Binding a DUF1707 domain-containing protein with a helical minibinder

The target is a DUF1707 domain-containing protein from Streptosporangiaceae, possibly only one domain of it. The binder is a 63-residue protein with two helices.

Target sequence: MIVSDQAELRAGDRDRDRVAEKLRAAVGEGRITLDELTERLDHVYAARTYGELEALVADLPRNPAGERRPEPADELLLFTRGTRAVRKTGRWRVPPRITLDCTWRTAVVDFRHADCPHREIDMTVRCDSMFGDVIIRVPVGWRVVADEVTSGGWVRLKRVHNTPPVPPDPDGVVLRLSGHIGGDIWVRYHRPA

Starting binder: NKEDEEEFEEFLEAMDEMFKNFFRYFRKLAENGGSPEEFMELFKFFMKAFMDAFKAFLDELKQ

Modelled complex:
């Protein structure tokens, strides 16, 4: 009845933040690319009305669950809202660049069943809380490099736990971690089932 | 509603994770000769993380 009237109502900062979060979720679910996210975020922060904000997410499902379109972009943002944890598991196509944006929950990124057509993956980790960890599961033979990861606070405590059970496969995937963590990173190596 | 129930359950799991990590760091600090000042700093980090998580939870309930 009143949808068009509400389109002219002025949006506030909270409304813009809500749409920005929805766009970030859409990238994490493979529905839009990081390039599209960047472009749409510029428009989100310029938007003045609910109608303008709704247009920016009109092609996204209201409840983004279930089916994902393939990830054609070179980048993937892993991010969730509120108190929910990032969990990227199962079958997925690995792009050459991943950003993991988590604040205070333990995140899980599982490459065991992923399709990785690249020899090198760059993963930027942005995890501010020291009370949330990052768990990365990879097949045995992958090489995980974390020498560019920085941490705040407790430098006298070990933060990155990366002990491969065998030497990496020289032709295997290289996962290069960078960024900043508050908690610990745990690299877990798994044999083929 | 059901979505609020799921958000509440996720918050409780987040708190459980935060407390487990807090006690892990507390134990590690004690094992490595932590000072009273260091224990207080750890507690301050925990309180800030809790307040930030609780605010995020409340913001999700309003949507």
């Amino acid at each position: 009845m009143i949808v068009s009237d509400q389109a002219e109502l002025r949006a506030g900062d909270r409304d813009r933040d809500r749409v920005a979060e929805k766009l970030r979720a859409a990238v994490g679910e493979g529905r839009i690319t990081l390039d599209e996210l960047t472009e749409r975020l510029d428009h989100v922060y310029a938007a003045r009305t609910y109608g303008e904000l709704e247009a920016l997410v009109a092609d996204l499902p209201r409840n983004p669950a279930g089916e994902r379109r393939p990830e054609p972009a070179d980048e993937l943002l892993l991010f969730t809202r509120g108190t929910r944890a990032v969990r990227k598991t199962g079958r997925w196509r690995v792009p050459p660049r991943i950003t993991l944006d988590c604040t205070w929950r333990t995140a899980v990124v599982d490459f065991r069943h992923a399709d990785c057509p690249h020899r090198e993956i760059d993963m930027t980790v942005r995890c501010d809380s020291m009370f949330g960890d990052v768990i990365i599961r990879v097949p045995v033979g992958w090489r995980v490099v974390a020498d560019e990861v920085t941490s705040g606070g407790w430098v006298r405590l070990k933060r990155v736990h990366n002990t491969p059970p065998v030497p990496p496969d020289p032709d295997g995937v290289v996962l290069r971690l960078s960024g900043h963590i508050g908690g610990d990173i745990w690299v877990r190596y798994h044999r083929p089932a | 509603n059901k979505e609020d129930e799921e958000e509440f359950e996720e918050f409780l799991e987040a708190m459980d994770e935060m407390f487990k990590n807090f006690f892990r760091y507390f134990r590690k600090l004690a094992e490595n000769g932590g000072s009273p000042e260091e224990f207080m700093e750890l507690f301050k980090f925990f309180m800030k993380a809790f307040m930030d998580a609780f605010k995020a939870f409340l913001d999700e309930l309003k949507q």

The site consists mostly of loops. The target's Trp104, Met130, Phe131, Trp154 and Leu157 offer nonpolar surface, with positive Arg84 and Arg105 toward one end and negative Asp133 and Asp184 toward the other. All structures and effects on binding here are computed, not measured. Each round edits the template, meaning the best design so far, and edited positions are always the binder's.

Round 1 changes tyrosine 25 to tryptophan in the first helix, and predicted affinity rises. The tyrosine lay against the target's Met130, Phe131 and Arg159 and hydrogen-bonded to the Met130 backbone. Tryptophan keeps these contacts and gives up a hydrogen bond to Asp184, but also reaches Trp154 and Leu157. Its larger ring probably covers this nonpolar patch better. The edit enters the template.

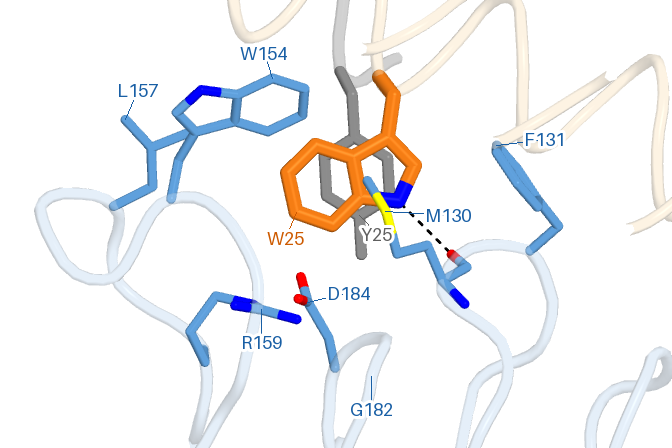
Tyrosine 25 to tryptophan near Met130, Phe131, Trp154 and Leu157, with the old side chain gray, the new one orange and target residues blue. Throughout, dashed lines are the polar contacts of just the one model drawn; only those that persist from model to model count as bonds in the text.

Round 2 pairs leucine 29 to histidine with glutamate 41 to phenylalanine. Predicted affinity falls sharply. Phe41, in the second helix, gains packing against the target's Trp154, but the more polar His29 loses the leucine's contact with that ring. The binder's Trp25 also parts from Phe131, Trp154 and Arg159. Disturbed packing is a plausible cause, though either edit could be responsible.

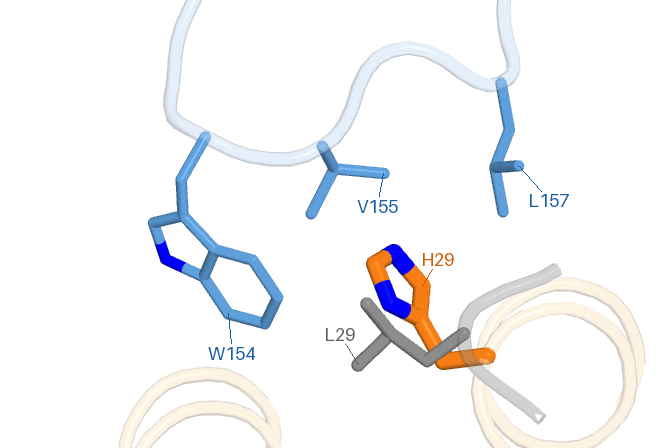
Leucine 29 to histidine near the target's Trp154, Val155 and Leu157, with the old binder overlaid on the new pose.

Round 3 combines glutamate 10 to methionine, phenylalanine 46 to arginine and glutamate 60 to isoleucine, and is computed to be strongly unfavorable. The binder can no longer be placed reliably. Glu10 had formed salt bridges with the target's Arg84 and Arg105, Phe46 had rested on Phe131, and Glu60 on Gly82. Losing charge pairs and putting a charge beside an aromatic ring could both hurt.

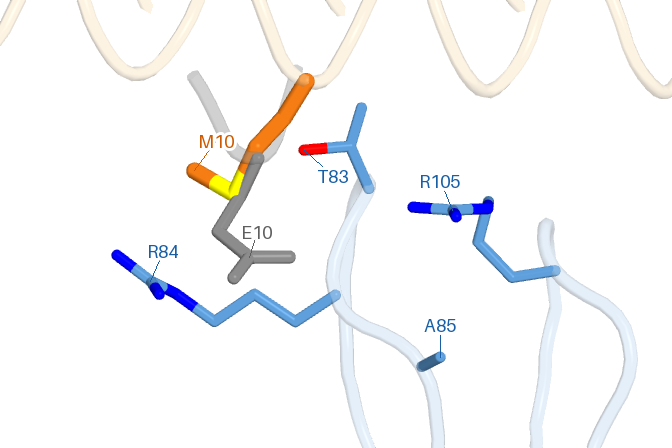
Glutamate 10 to methionine near the target's Arg84 and Arg105.

In round 4, glutamate 17 to leucine, arginine 24 to glutamate and glutamate 41 to leucine bring a steep fall in predicted affinity. The pose is again uncertain. Leucine cannot reproduce Glu17's salt bridge to the target's Arg105 or its hydrogen bond to the Thr106 backbone. Reversing the charge at 24 may also turn attraction to the target's Asp133 and Asp184 into repulsion.

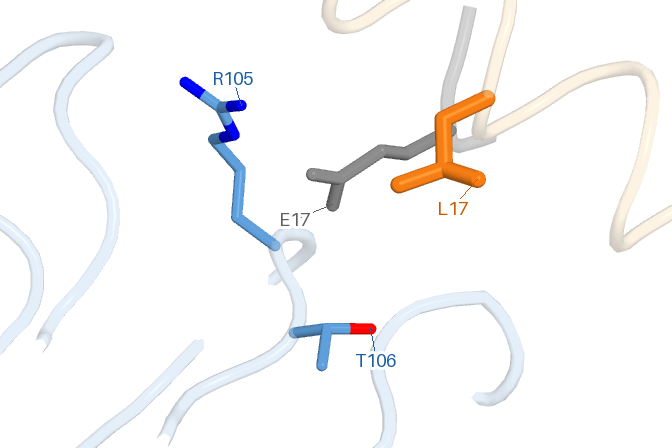
Glutamate 17 to leucine beside the target's Arg105 and Thr106.

Round 5 tries glutamate 17 to aspartate, lysine 28 to methionine and alanine 49 to methionine. Predicted affinity falls a long way, with no dependable pose to inspect. The shorter aspartate may not reach the target's Arg105, Met28 cannot keep the lysine's salt bridge to Asp184, and Met49 may crowd Phe131. These possibilities cannot be separated.

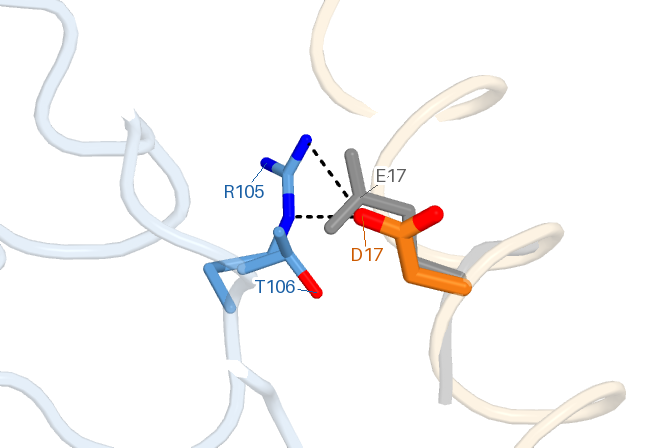
Glutamate 17 to aspartate beside the target's Arg105 and Thr106.

With glutamate 10 to alanine and glutamate 41 to glutamine in round 6, predicted affinity falls. Alanine only grazes the target's Arg84 and Arg105, while Gln41 loses an already faint contact with Trp154. The missing salt bridges at 10 seem the likelier cost, although that edit is not tested alone.

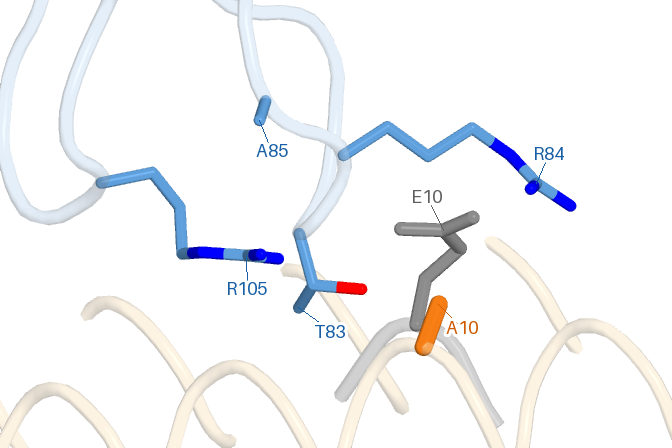
Glutamate 10 to alanine near the target's Arg84 and Arg105.

Round 7 changes methionine 18 to isoleucine, which is computed to be unfavorable. Isoleucine keeps the contact with the target's Phe131 and adds Trp104. However, the binder's Phe45 loses Phe131 and Trp154, and its Ala56 loses Trp104. A stiffer, branched side chain may unsettle the second helix, so a local gain can carry costs elsewhere.

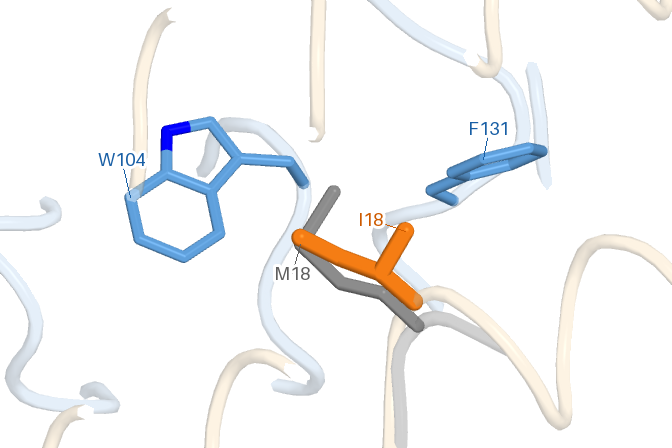
Methionine 18 to isoleucine by the target's Trp104 and Phe131, with the old binder overlaid on the new pose.

Asparagine 21 to aspartate, in round 8, leaves predicted affinity essentially unchanged. The side chain still lies against the target's Phe131, and its hydrogen bond moves from that residue's backbone to Gly132's. The exchange appears even, and the template keeps asparagine.

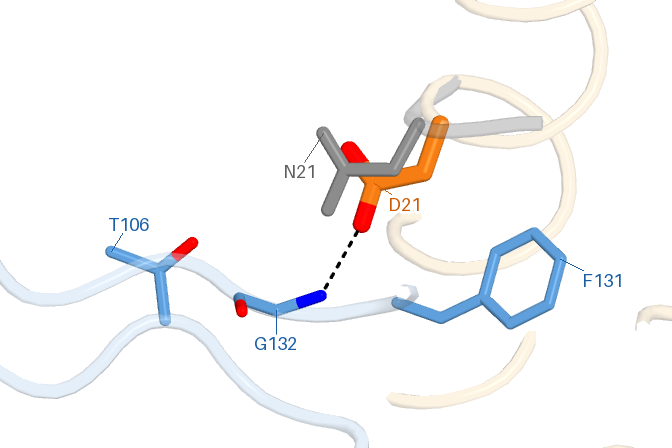
Asparagine 21 to aspartate by the target's Phe131 and Gly132.

Round 9 changes arginine 24 to tyrosine, and predicted affinity falls. Arginine bridged the target's Asp133 and Asp184, whereas tyrosine finds no lasting partner. The binder's Lys28 also loses Asp184, and Trp25 loses some packing. This single edit suggests that the acidic patch needs a positive charge opposite it.

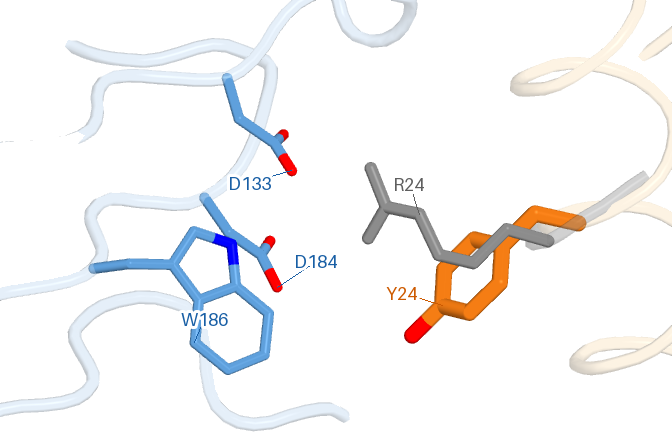
Arginine 24 to tyrosine near the target's Asp133 and Asp184.

Round 10 makes glycine 33 to methionine, in the connecting loop, and leucine 42 to valine. The pair is computed to be very unfavorable. Position 33 only brushes the target's Arg156 either way, but the shorter Val42 loses Phe131 and most contact with Trp154. The binder shifts, breaking its salt bridges from Glu7 to Arg84 and Glu10 to Arg105. Poorer packing or a stiffer loop could explain the movement.

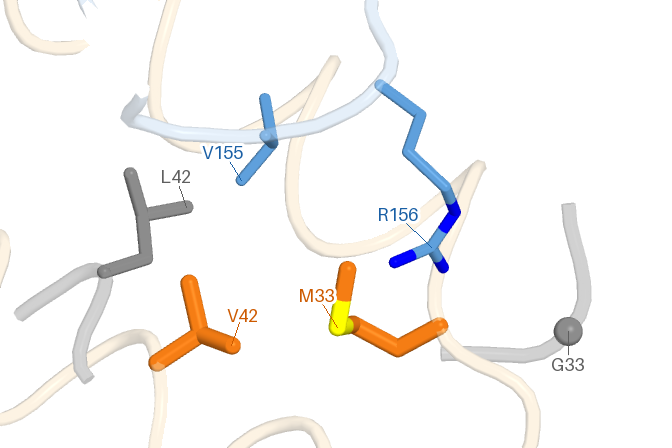
Leucine 42 to valine and glycine 33 to methionine, with the target's Val155 and Arg156 and the old binder overlaid on the new pose.

In round 11, glutamate 41 to leucine and aspartate 52 to serine are computed to be about neutral. Position 41 stays at the fringe of the target's Trp154, and serine meets Trp104 as aspartate did. Neither edit is kept, but this tolerance suggests that Leu41 was not the main problem in round 4.

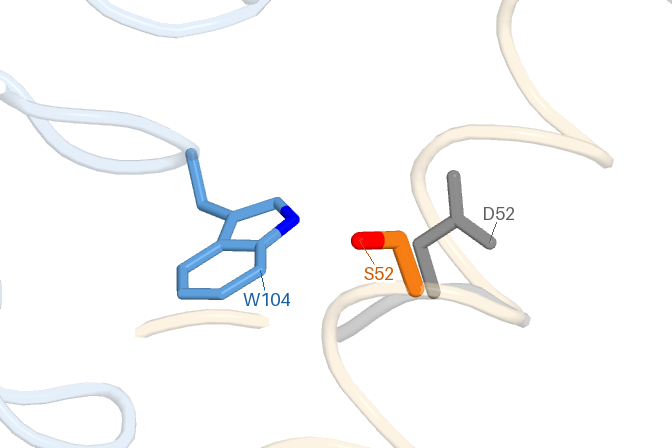
Aspartate 52 to serine beside the target's Trp104.

Round 12 brings lysine 28 to arginine and glutamate 38 to glutamine. Predicted affinity rises. Arg28 keeps the salt bridge to the target's Asp184 and adds packing on Leu157 and a hydrogen bond to the Lys158 backbone, despite approaching the positive Arg159. Gln38 trades a salt bridge with Arg156 for a hydrogen bond to the Trp154 backbone. The new contacts presumably outweigh the costs, and both edits carry forward.

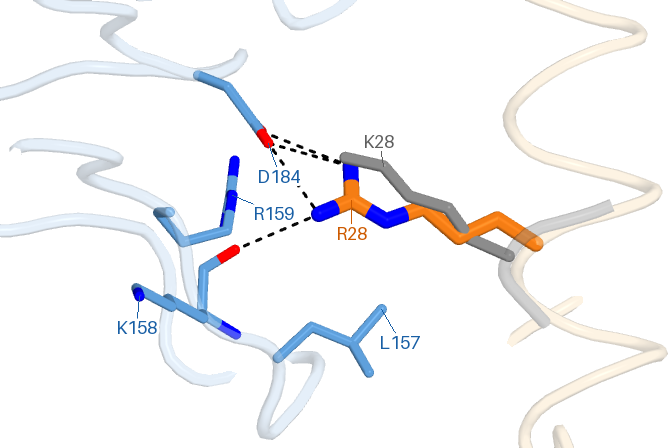
Lysine 28 to arginine among the target's Leu157, Lys158, Arg159 and Asp184.

Round 13 combines asparagine 21 to glycine, phenylalanine 45 to asparagine and aspartate 59 to tyrosine, a set computed to be favorable. Gly21 loses the hydrogen bond and most contact with the target's Phe131. Asn45 keeps Met130 and Phe131 but leaves Trp154, which the binder's Glu41 now meets. Tyr59 merely skims the target's Lys22. These contacts do not explain the gain. All three edits join the template.

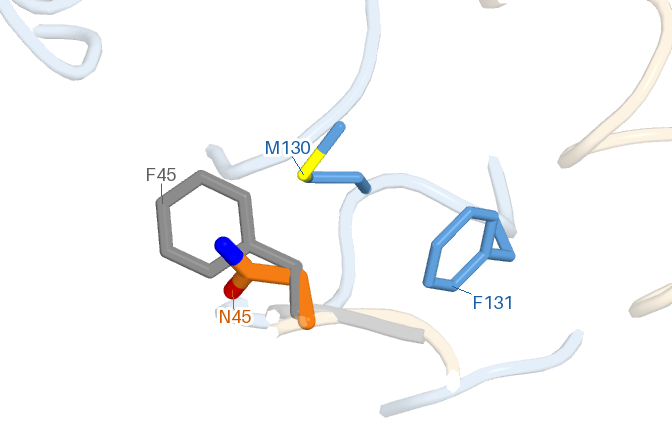
Phenylalanine 45 to asparagine by the target's Met130 and Phe131, with the old binder overlaid on the new pose.

After methionine 18 to arginine, arginine 24 to phenylalanine and phenylalanine 46 to glycine in round 14, predicted affinity falls heavily. No trustworthy pose emerges. Met18 had covered the target's Trp104 and Phe131, and Phe46 also met Phe131, so a charge and a gap probably spoil this nonpolar center. Position 24 loses its charge too, though in this template the arginine only lightly touches Asp133.

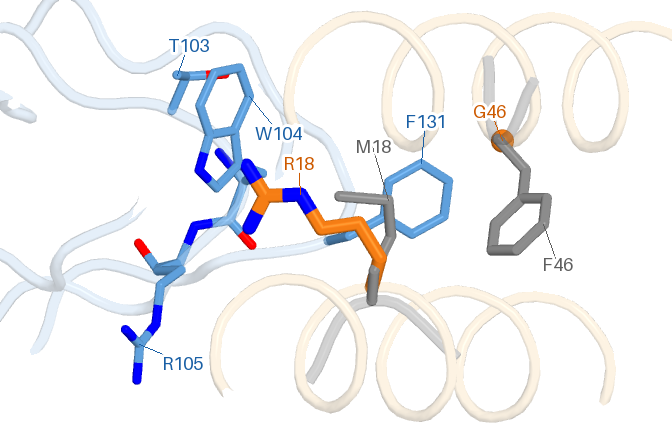
Methionine 18 to arginine and phenylalanine 46 to glycine near the target's Trp104 and Phe131, with the variant overlaid on the earlier pose.

Round 15 changes arginine 24 to lysine, and predicted affinity rises. Lysine restores the salt bridges to the target's Asp133 and Asp184 that arginine no longer makes. Its compact charged tip may fit better in the edited surroundings. Lys24 is carried forward.

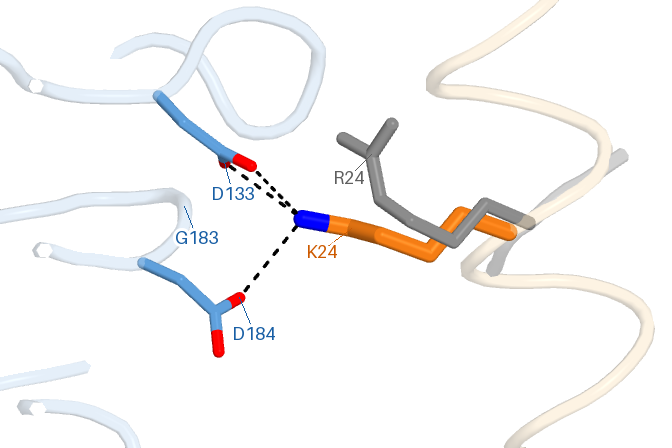
Arginine 24 to lysine by the target's Asp133 and Asp184, with the old binder overlaid on the new pose.

Round 16, glutamate 7 to isoleucine, barely moves predicted affinity. The target's Arg84 loses its salt bridges with the binder's Glu7 and Glu10 but gains one with Glu60, which may compensate. The template stays as it is.

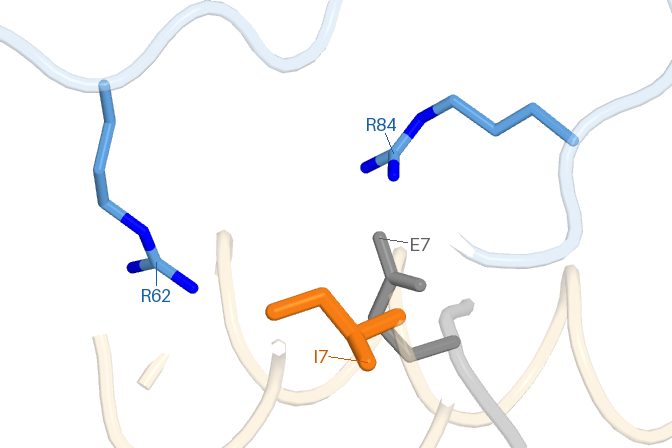
Glutamate 7 to isoleucine near the target's Arg62 and Arg84.

Round 17 pairs glutamate 17 to phenylalanine with phenylalanine 22 to methionine, and is computed to be highly unfavorable. Phe17 lies against the target's Arg105 and Thr106 but forfeits the salt bridge and backbone hydrogen bond. Met22 still meets Phe131. The lost polar contacts are the more visible cost, though the edits are not separated. Neither is kept.

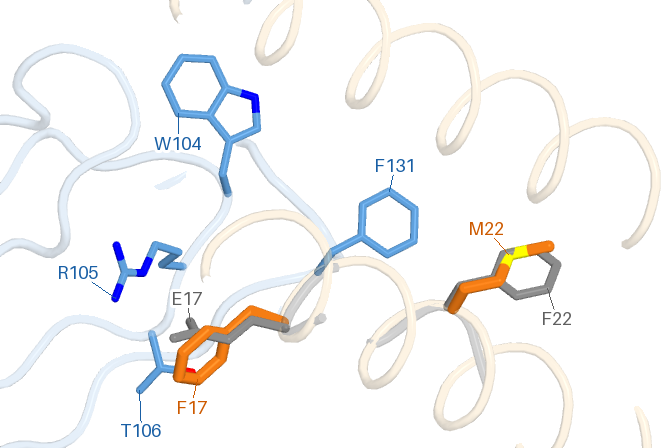
Glutamate 17 to phenylalanine and phenylalanine 22 to methionine near the target's Arg105, Thr106 and Phe131, with the old binder overlaid on the new pose.

The best design is the template from round 15, carrying Gly21, Lys24, Trp25, Arg28, Gln38, Asn45 and Tyr59. Its predicted affinity is far above the starting binder's, and its interface is modelled with confidence.

Final binder: NKEDEEEFEEFLEAMDEMFKGFFKWFRRLAENGGSPEQFMELFKNFMKAFMDAFKAFLYELKQ

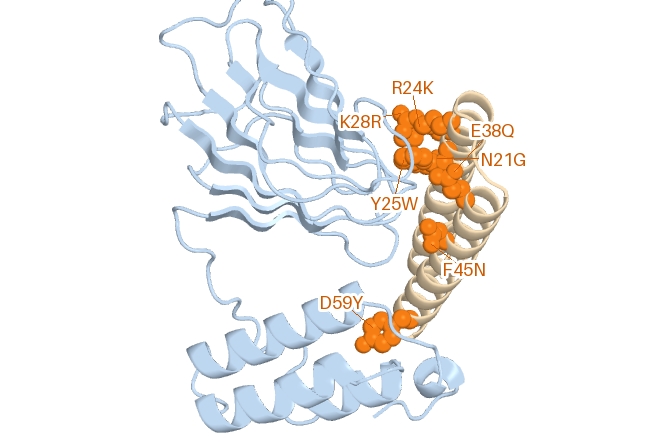
The final complex, with the target pale blue, the binder pale orange and side chains that differ from the start as orange spheres.

The predictions favor a nonpolar center flanked by matched charges. On the binder, tryptophan at 25 covers the target's Met130 and Phe131, supported by Met18, Phe22, Leu29, Leu42 and Phe46 around Trp104, Phe131 and Trp154. Lysine at 24 and arginine at 28 suit the target's acidic patch, while glutamates at 10 and 17 suit Arg84 and Arg105. Binder positions 7, 21, 41 and 52 appear more tolerant.

The predictions disfavor isoleucine at 18 and loss of the positive charge at 24. Replacing the glutamates at 10 or 17, or shrinking or charging the nonpolar side chains at 18, 42 and 46, also looks unfavorable, though that evidence comes only from combined edits.